# Substitutions at a Nanobody Paratope Facing a Bacterial DinB Family Protein

## The chemical problem posed by the site

The target was a DinB family protein from a bacterium, and the binder was a nanobody. The site asks one small paratope to satisfy two kinds of surface at once. Part of it is greasy, with proline, isoleucine, methionine and phenylalanine exposed, and part is polar or charged, with lysine, glutamate, histidine and glutamine close by. Nonpolar side chains must therefore be buried without stranding the charged ones.

Every structure and every binding effect described here was computed from models; none was measured, and whether any of these designs binds is unknown.

Target sequence: MASPQTPLELIAGQLDWANTNINNNLDFIPDDKLDWKPAPEAKSVLEIINHAAATVNMFTLVAAGKPQTQLVPVTNREDAKALVTQIVGAHKEAIKNLDPSELGKMVELPIGPAPLSMVAGIPVVELVNHHGQITYIQTLLGDTQSHLVLG

Starting nanobody sequence: DVQLVESGGGLVQPGGSLRLSCAASGRTFSIILMGWFRQAPGKAREFVVAISRRGVTYDAVSLEGRFTISRDNAKNTVYLQINSLRPEDTAVYYCASVDPRNSWILQLPEDVTYWGQGTLVTVSS

Structure prediction before any mutation:
């Protein structure tokens, strides 16, 4: 049996899962549909990626104790895949050395205080939620196959 | 609903300074993040700077610190101080805010919930 995972190791594995599946699903959206919006108020796949990356980056900078900075939005598949991989890698790096005894400590987000455990873990929730939106767009475009990578 | 009204735009010389204001009205108790975007002729609307209700600020890296945001919560107003103005700062400046239920950060135009009408800043040589 594998050694028990720590909470931070579990989060890192979940981030890897999200990166793998978002990257895989991006390959099944046609190039000319990366900017397609299902409705006027809905986001396109690229807008979803840029939104998710900006949110994850905000949490990463808080976890690292660094000032907020802007990411450059991406405009194509290759850059979108690289961006998701980049922000997953950066968040994993920011959390790997956090002191587990401080995970309950309150830290400041732009929207207000939150526990450090939430700062570490919410990027998983963010990426999984937005992966779901991408798969829904895939379905709306007529591709009803699961492209999920388990494991 | 929230309404945002900008003021303070105008014509300025290069190297000058300008102060923009944005007053929020309506259901303002939910406005946590406010900020500024700008749109130069022929270009996409771009992020400039944001400020939270608690005074936490962040700006676009390319602006080199020439833009300073401040906020008066009692008046529901944010101010943008633009110093050392350059011709490339010529743009329509838009006040913006995001509903925190929809986004936790104000940086991308597609995340903005409420836009002002904009105020024109022209920097002429």
């Amino acid at each position: 049996m594998a050694s028990p995972q720590t909470p931070l190791e579990l989060i890192a594995g979940q981030l890897d899962w999200a990166n793998t599946n978002i990257n895989n699903n991006l390959d099944f959206i046609p190039d000319d549909k990366l900017d397609w919006k299902p409705a006027p108020e809905a986001k396109s796949v690229l807008e979803i990626i840029n939104h998710a990356a900006a949110t994850v980056n905000m949490f990463t900078l808080v976890a690292a104790g660094k000032p907020q900075t802007q990411l450059v939005p991406v405009t194509n598949r290759e850059d979108a895949k690289a961006l998701v991989t980049q922000i997953v890698g950066a968040h994993k790096e920011a959390i790997k050395n956090l002191d587990p005894s401080e995970l309950g400590k309150m830290v400041e987000l732009p929207i207000g205080p939150a526990p450090l455990s939430m700062v570490a873990g919410i990027p998983v929730v963010e990426l999984v939620n937005h992966h779901g939106q991408i798969t829904y767009i895939q379905t709306l475009l007529g591709d009803t196959q699961s492209h999920l990578v388990l494991g | 609903d929230v309404q945002l009204v900008e003021s303070g735009g105008g014509l300025v010389q290069p190297g000058g300074s300008l102060r923009l204001s944005c007053a929020a009205s309506g259901r303002t108790f939910s406005i946590i993040l406010m900020g500024w975007f700008r749109q130069a002729p022929g270009k996409a609307r771009e992020f400039v700077v944001a400020i939270s209700r608690r005074g936490v600020t962040y700006d676009a890296v390319s602006l080199e610190g020439r833009f300073t945001i401040s906020r008066d919560n009692a008046k529901n107003t944010v101010y943008l101080q633009i110093n050392s103005l350059r011709p490339e700062d010529t743009a329509v400046y838009y006040c913006a805010s995001v509903d925190p239920r929809n986004s936790w950060i104000l940086q991308l135009p597609e995340d903005v919930t409420y836009w002002g009408q904009g105020t024109l800043v022209t920097v002429s040589s």

On the target, a helix presented Glu47, Asn50, His51, Ala54 and Met58, with Lys43 just before it. A loop supplied Gln68 to Leu71, and a strand and turn supplied Glu108 to Gly112. In the starting model, the nanobody's CDR1 and CDR2 covered the turn, while its CDR3 lay along the helix. CDR3 residue Asp111 paired with target Lys43, but its neighbor Glu110 sat close to target Glu47, a like charge.

Each mutant was built from the best design so far, and its substitutions were carried forward only if the calculation favored it over that design.

## p.Leu33Phe/p.Ser103Ala

The first mutant combined p.Leu33Phe in CDR1 with p.Ser103Ala in CDR3. The pair was predicted to be helpful, and both substitutions were carried forward. Leu33 had packed against target Pro110 and Ile111; Phe33 kept the proline contact. Residue 103 only grazed target His51, before and after. Elsewhere, binder Val56 now packed on Gln68, Gln107 reached Ala54, and the backbone of Val61 hydrogen-bonded to Gln70, although Trp104 lost Ile122. An aromatic ring generally suits a proline surface, which may have contributed, but the two effects were not separated.

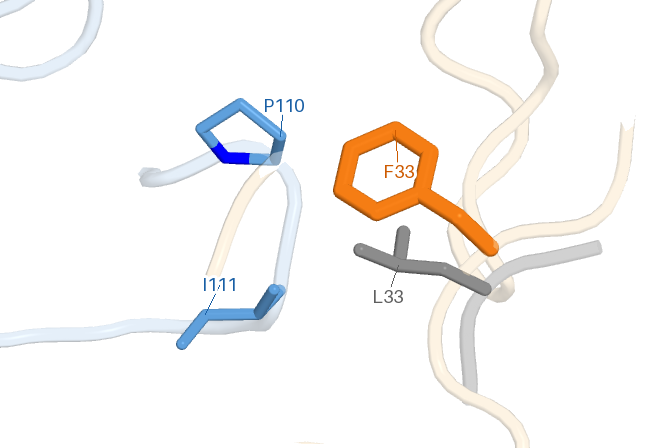
Close-up of p.Leu33Phe, with the old side chain in gray, the new one in orange, and target residues Pro110 and Ile111 in blue. In every panel, a dashed line is a polar contact in that particular model; a bond that most other predictions lack is treated as absent in the text.

## p.Leu108Thr/p.Asp111Tyr

The next mutant changed two CDR3 residues, p.Leu108Thr and p.Asp111Tyr, and was strongly disfavored by the calculation. Leu108 had packed on target Asn50, His51 and Pro73; Thr108 retained only a hydrogen bond to His51. Asp111 had formed a salt bridge with Lys43 and a hydrogen bond to His51, whereas Tyr111 merely packed against both. The likeliest reason is that tyrosine, being uncharged, could not replace the salt bridge, though the loss at 108 may have mattered as much. The best design so far was retained.

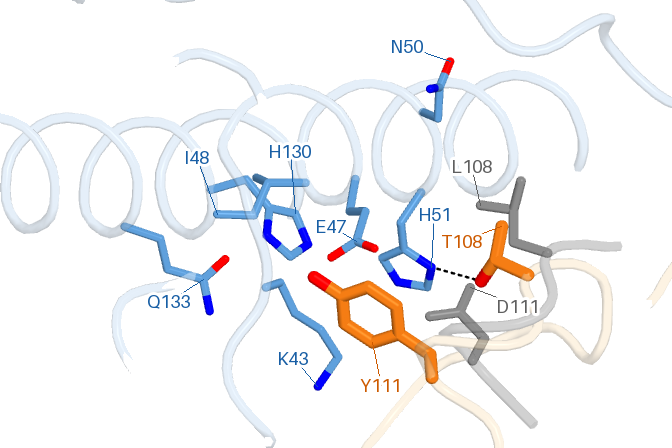
Close-up of p.Asp111Tyr and p.Leu108Thr, with target residues including Lys43, Glu47, Asn50 and His51.

## p.Ile32Phe/p.Arg54Phe

Here p.Ile32Phe in CDR1 was joined to p.Arg54Phe in CDR2. Together they were predicted to be harmless, leaving affinity about where it was, so neither was adopted. Phe32 packed on target Ile111 just as Ile32 had. Arg54 had bridged to Glu108 and packed on Gly112; Phe54 gave up the salt bridge but lay against Ile111 and Gly112. Nonpolar contact with the turn may have offset the lost charge pairing.

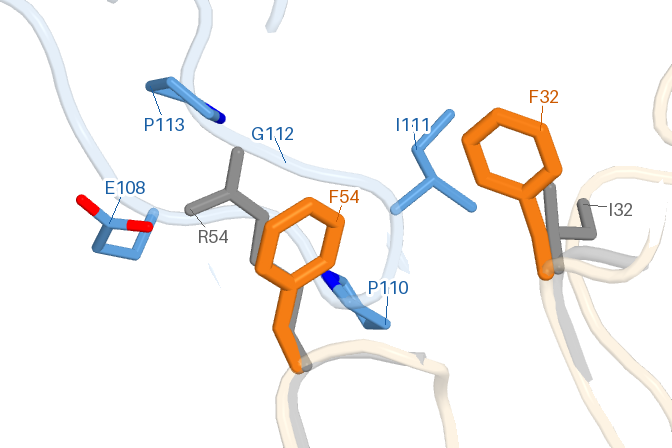
Close-up of p.Arg54Phe and p.Ile32Phe, with target residues Glu108, Pro110, Ile111, Gly112 and Pro113.

## p.Ile105Asn/p.Glu110Asp

Two more CDR3 positions were altered in the mutant p.Ile105Asn/p.Glu110Asp, which was expected to reduce affinity. Ile105 had packed on target Ala54 and Met58. The side chain of Asn105 instead hydrogen-bonded to the backbone of Ala54. Asp110, like Glu110 before it, stayed near Glu47, so the like-charge problem remained. A plausible reason for the loss is that a polar amide suits this greasy patch of helix poorly. The best design so far stood.

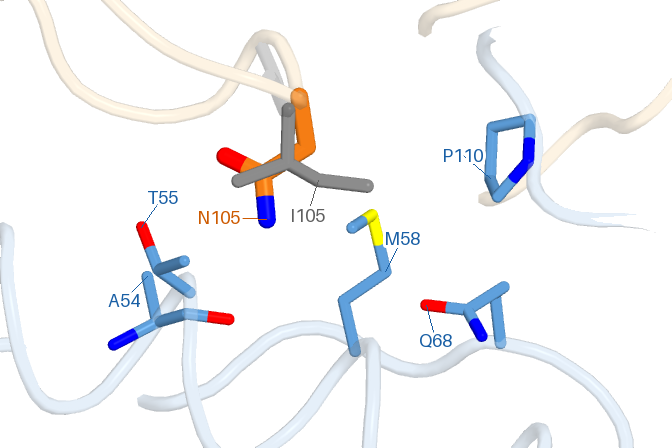
Close-up of p.Ile105Asn, with target residues Ala54, Thr55, Met58, Gln68 and Pro110.

## p.Thr57Pro/p.Asp111Phe

This mutant placed p.Thr57Pro in CDR2 alongside p.Asp111Phe in CDR3. It was predicted to be severely harmful and was not kept. Thr57 had made only marginal contact with target Gln68, while Asp111 held its salt bridge to Lys43 and its hydrogen bond to His51. The model gave no reliable placement for the mutant, so its new contacts cannot be read. Phenylalanine can form neither of those polar interactions through its side chain, which may explain part of the drop; the proline may also have contributed.

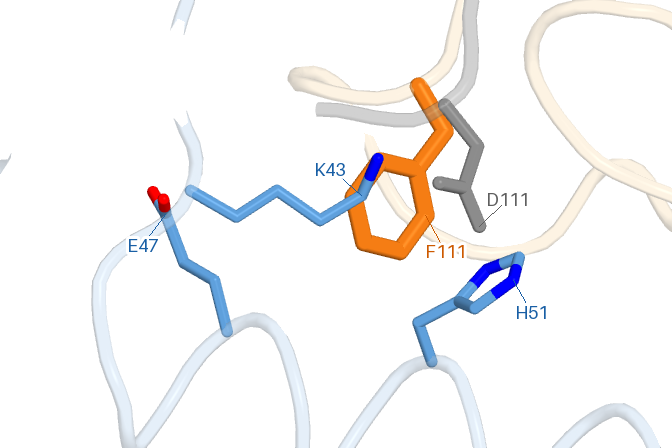
Close-up of p.Asp111Phe, with target residues Lys43, Glu47 and His51.

## p.Asn102Gln/p.Ile105Thr

In CDR3, p.Asn102Gln was paired with p.Ile105Thr. The calculation neither favored nor disfavored the mutant to any real degree, and the best design so far was left unchanged. Residue 102 stayed at the margin of target His51 in both forms. Thr105 kept the packing on Ala54 but lost that on Met58. Threonine still offers a methyl group to the helix, which may be why this polar replacement was tolerated.

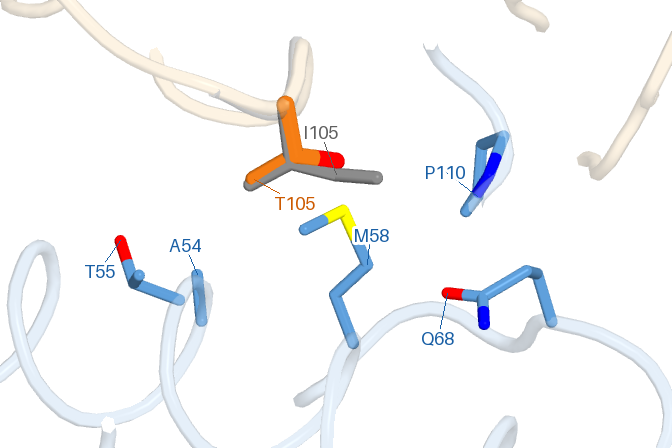
Close-up of p.Ile105Thr, with target residues Ala54, Thr55, Met58, Gln68 and Pro110.

## p.Val56Thr/p.Ala103Ser

The mutant p.Val56Thr/p.Ala103Ser altered CDR2 and returned residue 103 of CDR3 to its original serine. It was expected to reduce affinity by a large margin and was set aside. Thr56 packed on target Gln68 and Pro110 as Val56 had, and Ser103 still only skimmed His51. Nearby, Phe33 lost Pro110, Trp104 exchanged Met58 for Ile122, and Gln107 lost Ala54, while Tyr58 gained a hydrogen bond to Gln68. These modest shifts do not account for so large a fall, nor do they show which substitution caused it.

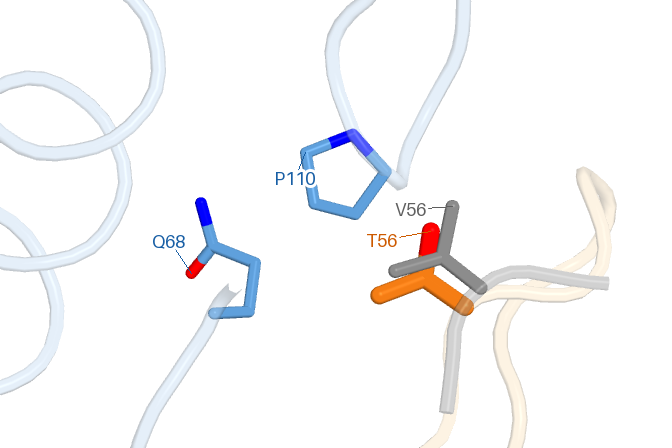
Close-up of p.Val56Thr, with target residues Gln68 and Pro110.

## p.Val56Leu/p.Tyr58Asn

Both substitutions here, p.Val56Leu and p.Tyr58Asn, fell in CDR2. The mutant was disfavored by the calculation, and neither change was retained. Leu56 preserved the contacts with target Gln68 and Pro110, and Asn58 still packed on Gln68 where Tyr58 had. Ile105 even gained contact with Gln68. The listed contacts therefore explain little, although losing the broad aromatic surface of tyrosine may have played a part.

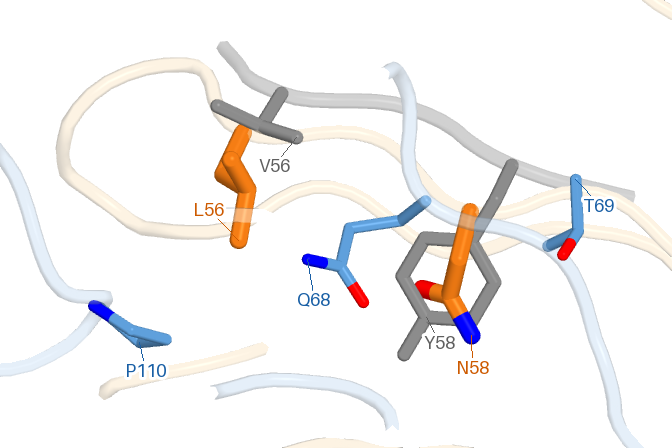
Close-up of p.Val56Leu and p.Tyr58Asn, with target residues Gln68, Thr69 and Pro110.

## p.Arg54Tyr/p.Leu108Asp

With p.Arg54Tyr in CDR2 and p.Leu108Asp in CDR3, the mutant was predicted to be badly harmful, and the best design so far was kept. Tyr54 packed on target Ile111 and Gly112 but lacked the salt bridge that Arg54 had made to Glu108. Asp108 was left with only slight contact to Asn50, His51 and Pro73, all of which Leu108 had covered. Replacing a greasy side chain with a charged one at 108 is a reasonable suspect, though the pair does not isolate it.

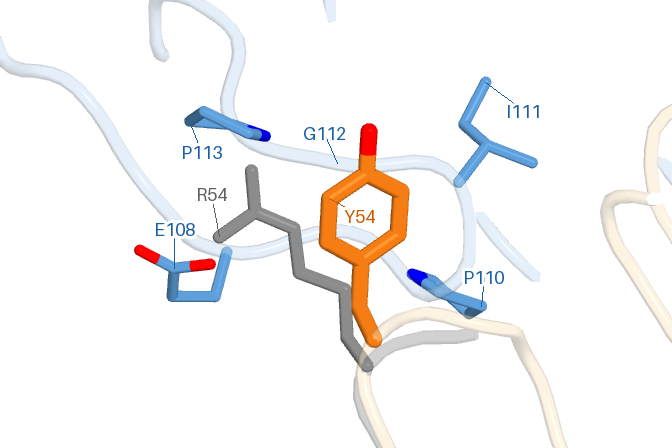
Close-up of p.Arg54Tyr, with target residues Glu108, Pro110, Ile111, Gly112 and Pro113.

## p.Ser52Asp/p.Arg54His

Next came another CDR2 pair, p.Ser52Asp/p.Arg54His, which was predicted to be harmful and was not carried forward. The side chain of Ser52 had hydrogen-bonded to the backbone of target Pro110 while packing on that residue; Asp52 scarcely met it. His54 replaced the salt bridge to Glu108 with a hydrogen bond and lost the packing on Gly112. Arg53 gained a hydrogen bond to the backbone of Pro110, but Gln107 lost its own to the backbone of Leu71. The loss of the Ser52 contact probably contributed.

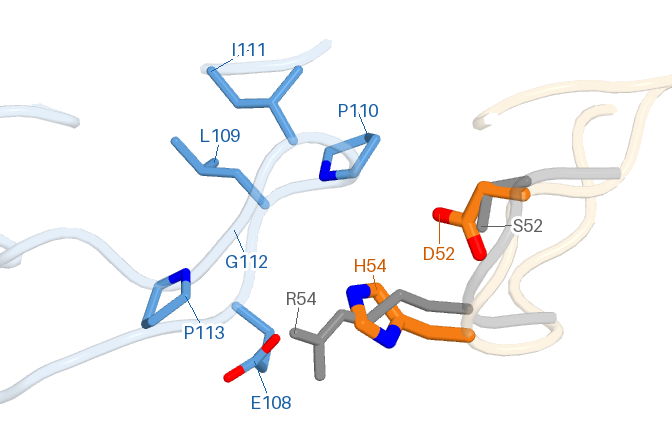
Close-up of p.Arg54His and p.Ser52Asp, with target residues including Glu108, Pro110, Ile111 and Gly112.

## p.Ser52Asn/p.Asp59Asn

Position 52 changed again in p.Ser52Asn/p.Asp59Asn, also within CDR2. This mutant was expected to reduce affinity, so the best design so far remained in place. Asn52 lost the hydrogen bond to the backbone of target Pro110 and made only faint contact there. Residue 59 was peripheral to Gln70 in both forms. The missing hydrogen bond is the clearest candidate for the decline, but the removal of a negative charge at 59 cannot be excluded.

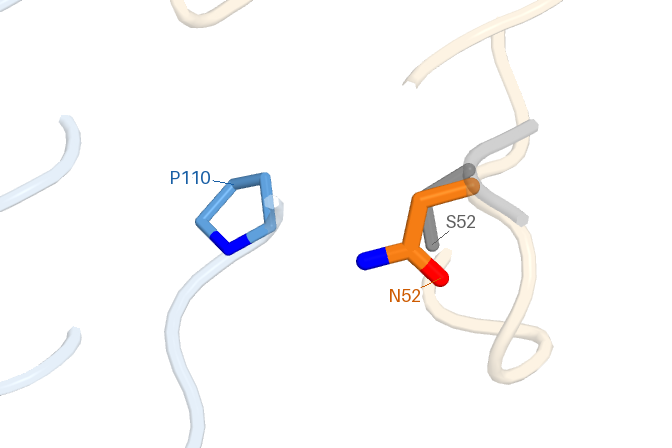
Close-up of p.Ser52Asn, with target residue Pro110.

## p.Val56Gly/p.Gln107Asp

The mutant p.Val56Gly/p.Gln107Asp joined a CDR2 change to one in CDR3 and was disfavored by the calculation; neither was adopted. Gly56 had no steady contact with the target, whereas Val56 had packed on Gln68 and Pro110. Asp107 still packed on Ala54 but lost the side-chain hydrogen bond that Gln107 had made to the backbone of Leu71. Ile32 gained Pro110 and Ile105 gained Gln68, evidently without compensating. Glycine has no side chain to cover the surface, which may explain some of the loss.

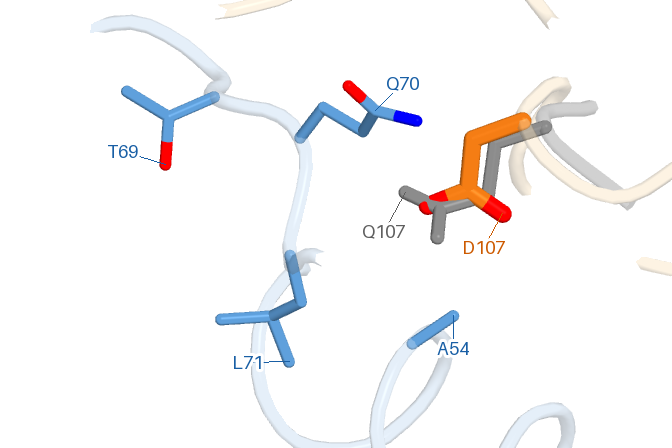
Close-up of p.Gln107Asp, with target residues Ala54, Thr69, Gln70 and Leu71.

## p.Arg54Lys/p.Ile105Val

Here p.Arg54Lys in CDR2 accompanied p.Ile105Val in CDR3. The mutant was expected to enhance affinity, and both substitutions joined the best design so far. Arg54 had bridged to target Glu108 and packed on Gly112. Lys54 lost the modelled salt bridge but packed on Pro110, Ile111 and Gly112. Val105 kept the contacts with Ala54 and Met58, and Tyr58 gained Thr69. Lysine may have helped by laying its aliphatic chain on the turn while keeping a positive charge in the area, but the separate contribution of Val105 is unknown.

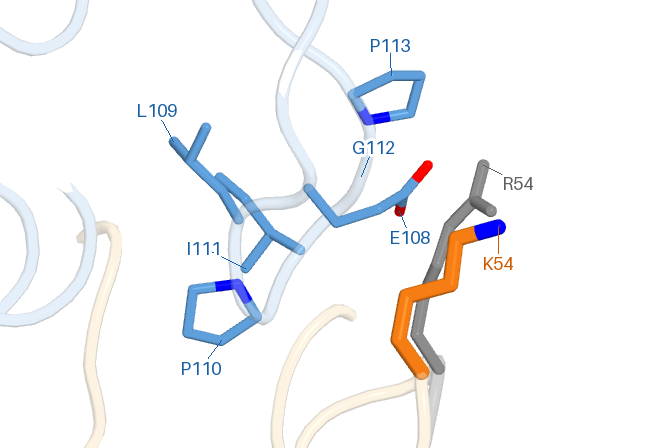
Close-up of p.Arg54Lys, with target residues including Glu108, Pro110, Ile111 and Gly112.

## p.Ile32Thr/p.Ala103Ser

In this mutant, p.Ile32Thr in CDR1 was combined with p.Ala103Ser in CDR3. It was predicted to be strongly harmful and was dropped. Thr32 still packed on target Ile111, and Ser103 again touched His51 only lightly, so the contacts do not explain the size of the effect. Threonine is more polar than isoleucine and would be a weaker partner for Ile111, which may be part of the answer.

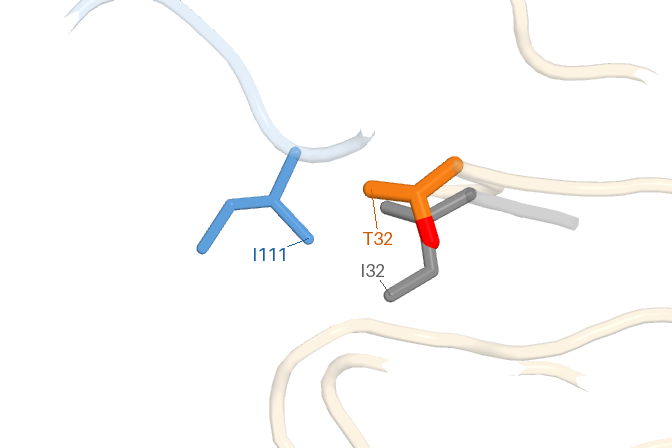
Close-up of p.Ile32Thr, with target residue Ile111.

## p.Trp104Tyr/p.Gln107Ala

Two CDR3 side chains were trimmed in p.Trp104Tyr/p.Gln107Ala, a mutant expected to reduce affinity and therefore not retained. Trp104 had packed on target Phe59 and Ile111; Tyr104 kept only Ile111. Ala107 lost the hydrogen bond to the backbone of Leu71 and hardly met Ala54. Both new side chains are smaller, and the reduced coverage probably weakened the modelled interface.

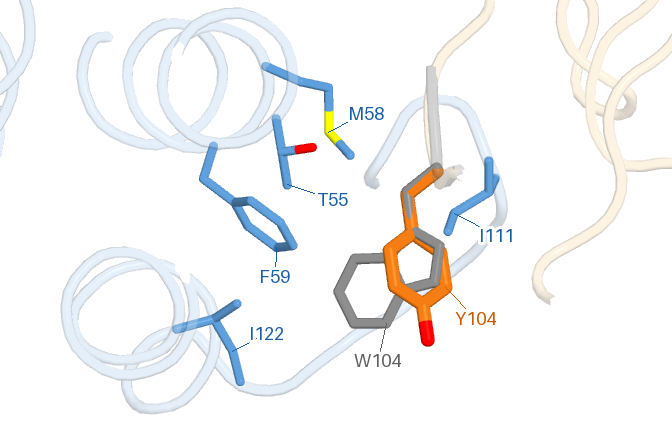
Close-up of p.Trp104Tyr, with target residues Thr55, Met58, Phe59, Ile111 and Ile122.

## p.Glu110Leu/p.Asp111Gly

The neighboring CDR3 substitutions p.Glu110Leu and p.Asp111Gly were tested together and were severely disfavored by the calculation. The best design so far was kept. Glu110 had packed on target Glu47 despite the like charges, and Asp111 had engaged Lys43 and His51. No dependable pose was obtained for the mutant. Glycine cannot supply the side-chain charge that paired with Lys43, a probable source of harm, but any effect of removing Glu110's charge stayed hidden.

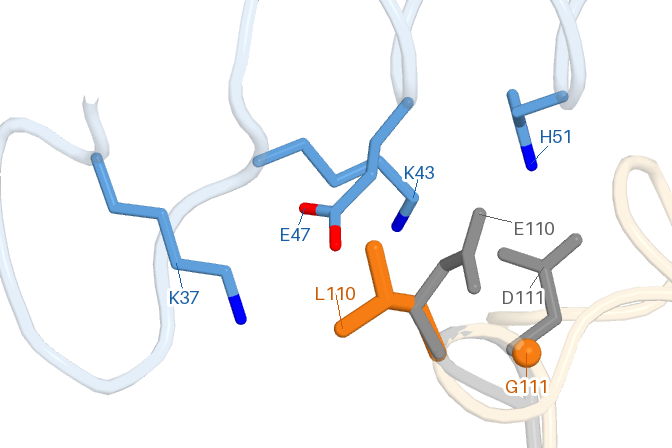
Close-up of p.Glu110Leu and p.Asp111Gly, with the variant laid onto the earlier design's pose and target residues Lys37, Lys43, Glu47 and His51.

## p.Ser52Gly/p.Val56Ile

CDR2 was changed twice in p.Ser52Gly/p.Val56Ile, which was predicted to be harmful and was not carried forward. Gly52 made no steady contact with the target, and Ile56 kept Gln68 but lost Pro110. Lys54 formed a salt bridge with Glu108 while giving up Pro110 and Gly112, and Phe33 lost Ile111. Glycine has no side chain with which to replace serine's hydrogen bond to the backbone of Pro110, a likely part of the cost.

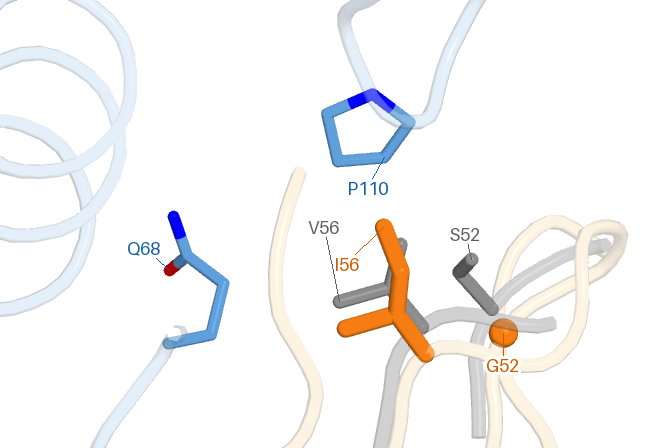
Close-up of p.Val56Ile and p.Ser52Gly, with target residues Gln68 and Pro110.

## p.Ser52Arg/p.Arg53Pro

A further CDR2 mutant, p.Ser52Arg/p.Arg53Pro, was expected to reduce affinity greatly, and the best design so far was unchanged. Arg52 packed on target Pro110 but lost the hydrogen bond to its backbone; Pro53 had no steady contact, where Arg53 had made little. Lys54 again gained the salt bridge with Glu108 and lost Pro110 and Gly112, while Phe33 lost Ile111. New contacts from Pro100 to Ile111 and from Gln107 to Gln70 did not compensate. The bulk of arginine or the rigidity of proline may have disturbed the loop.

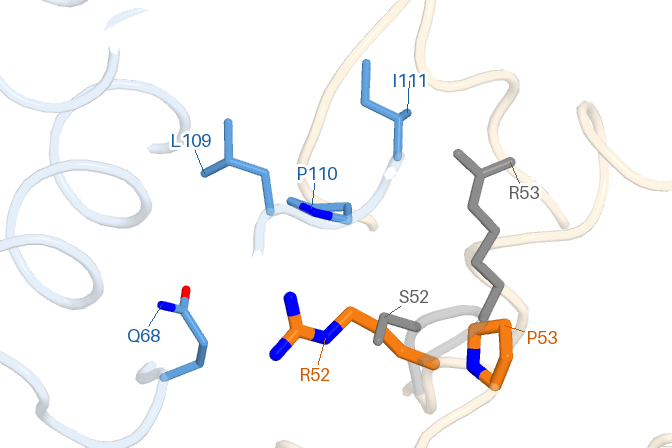
Close-up of p.Ser52Arg and p.Arg53Pro, with target residues Gln68, Leu109, Pro110 and Ile111.

## The resulting design

The overall best was the design carrying p.Leu33Phe, p.Ser103Ala, p.Arg54Lys and p.Ile105Val. It was predicted to be far better than the starting nanobody, with a confidently modelled interface.

Final nanobody sequence: DVQLVESGGGLVQPGGSLRLSCAASGRTFSIIFMGWFRQAPGKAREFVVAISRKGVTYDAVSLEGRFTISRDNAKNTVYLQINSLRPEDTAVYYCASVDPRNAWVLQLPEDVTYWGQGTLVTVSS

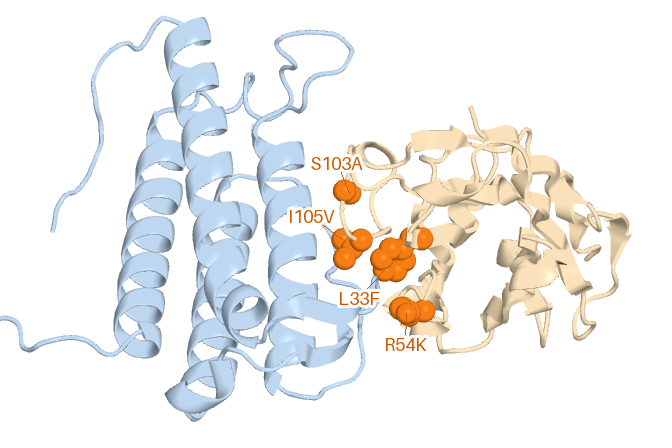
The whole final complex, with the target in pale blue, the binder in pale orange, and the side chains that differ from the start as orange spheres.

## What this target wants from a binder

The predictions favor a nonpolar cover over target Pro110 and Ile111. Phe33 belonged to a helpful pair, and at position 32 isoleucine or phenylalanine served, whereas the mutant with threonine fell sharply. Trp104 is best kept for its reach to Phe59 and Ile111. Position 54 appears to suit a long side chain that packs on the turn and carries a positive charge. The salt bridge to Glu108 was not sufficient by itself, since it reappeared in two mutants that declined.

Ser52 should stay: aspartate, asparagine, glycine and arginine all appeared in disfavored mutants, and all lost its hydrogen bond to the backbone of Pro110. Val56 is also best left alone, as threonine, leucine, glycine and isoleucine each accompanied a loss.

Along the target helix, position 105 calls for a compact, largely nonpolar side chain against Ala54 and Met58; valine was in a favored pair, threonine was tolerated, and asparagine was not favored. Leu108 should remain greasy over Asn50, His51 and Pro73, and Gln107 should keep its hydrogen bond to the backbone of Leu71. Asp111 looks most important to preserve, because every mutant that replaced it, and so lost its pairing with Lys43, was strongly disfavored. Alanine is the safer choice at 103, though its contacts do not show why.

Every mutant paired two substitutions, so these lessons are patterns rather than isolated effects. One problem also remained open: Glu110 still faced Glu47, and neither replacement tested there gave a clear answer.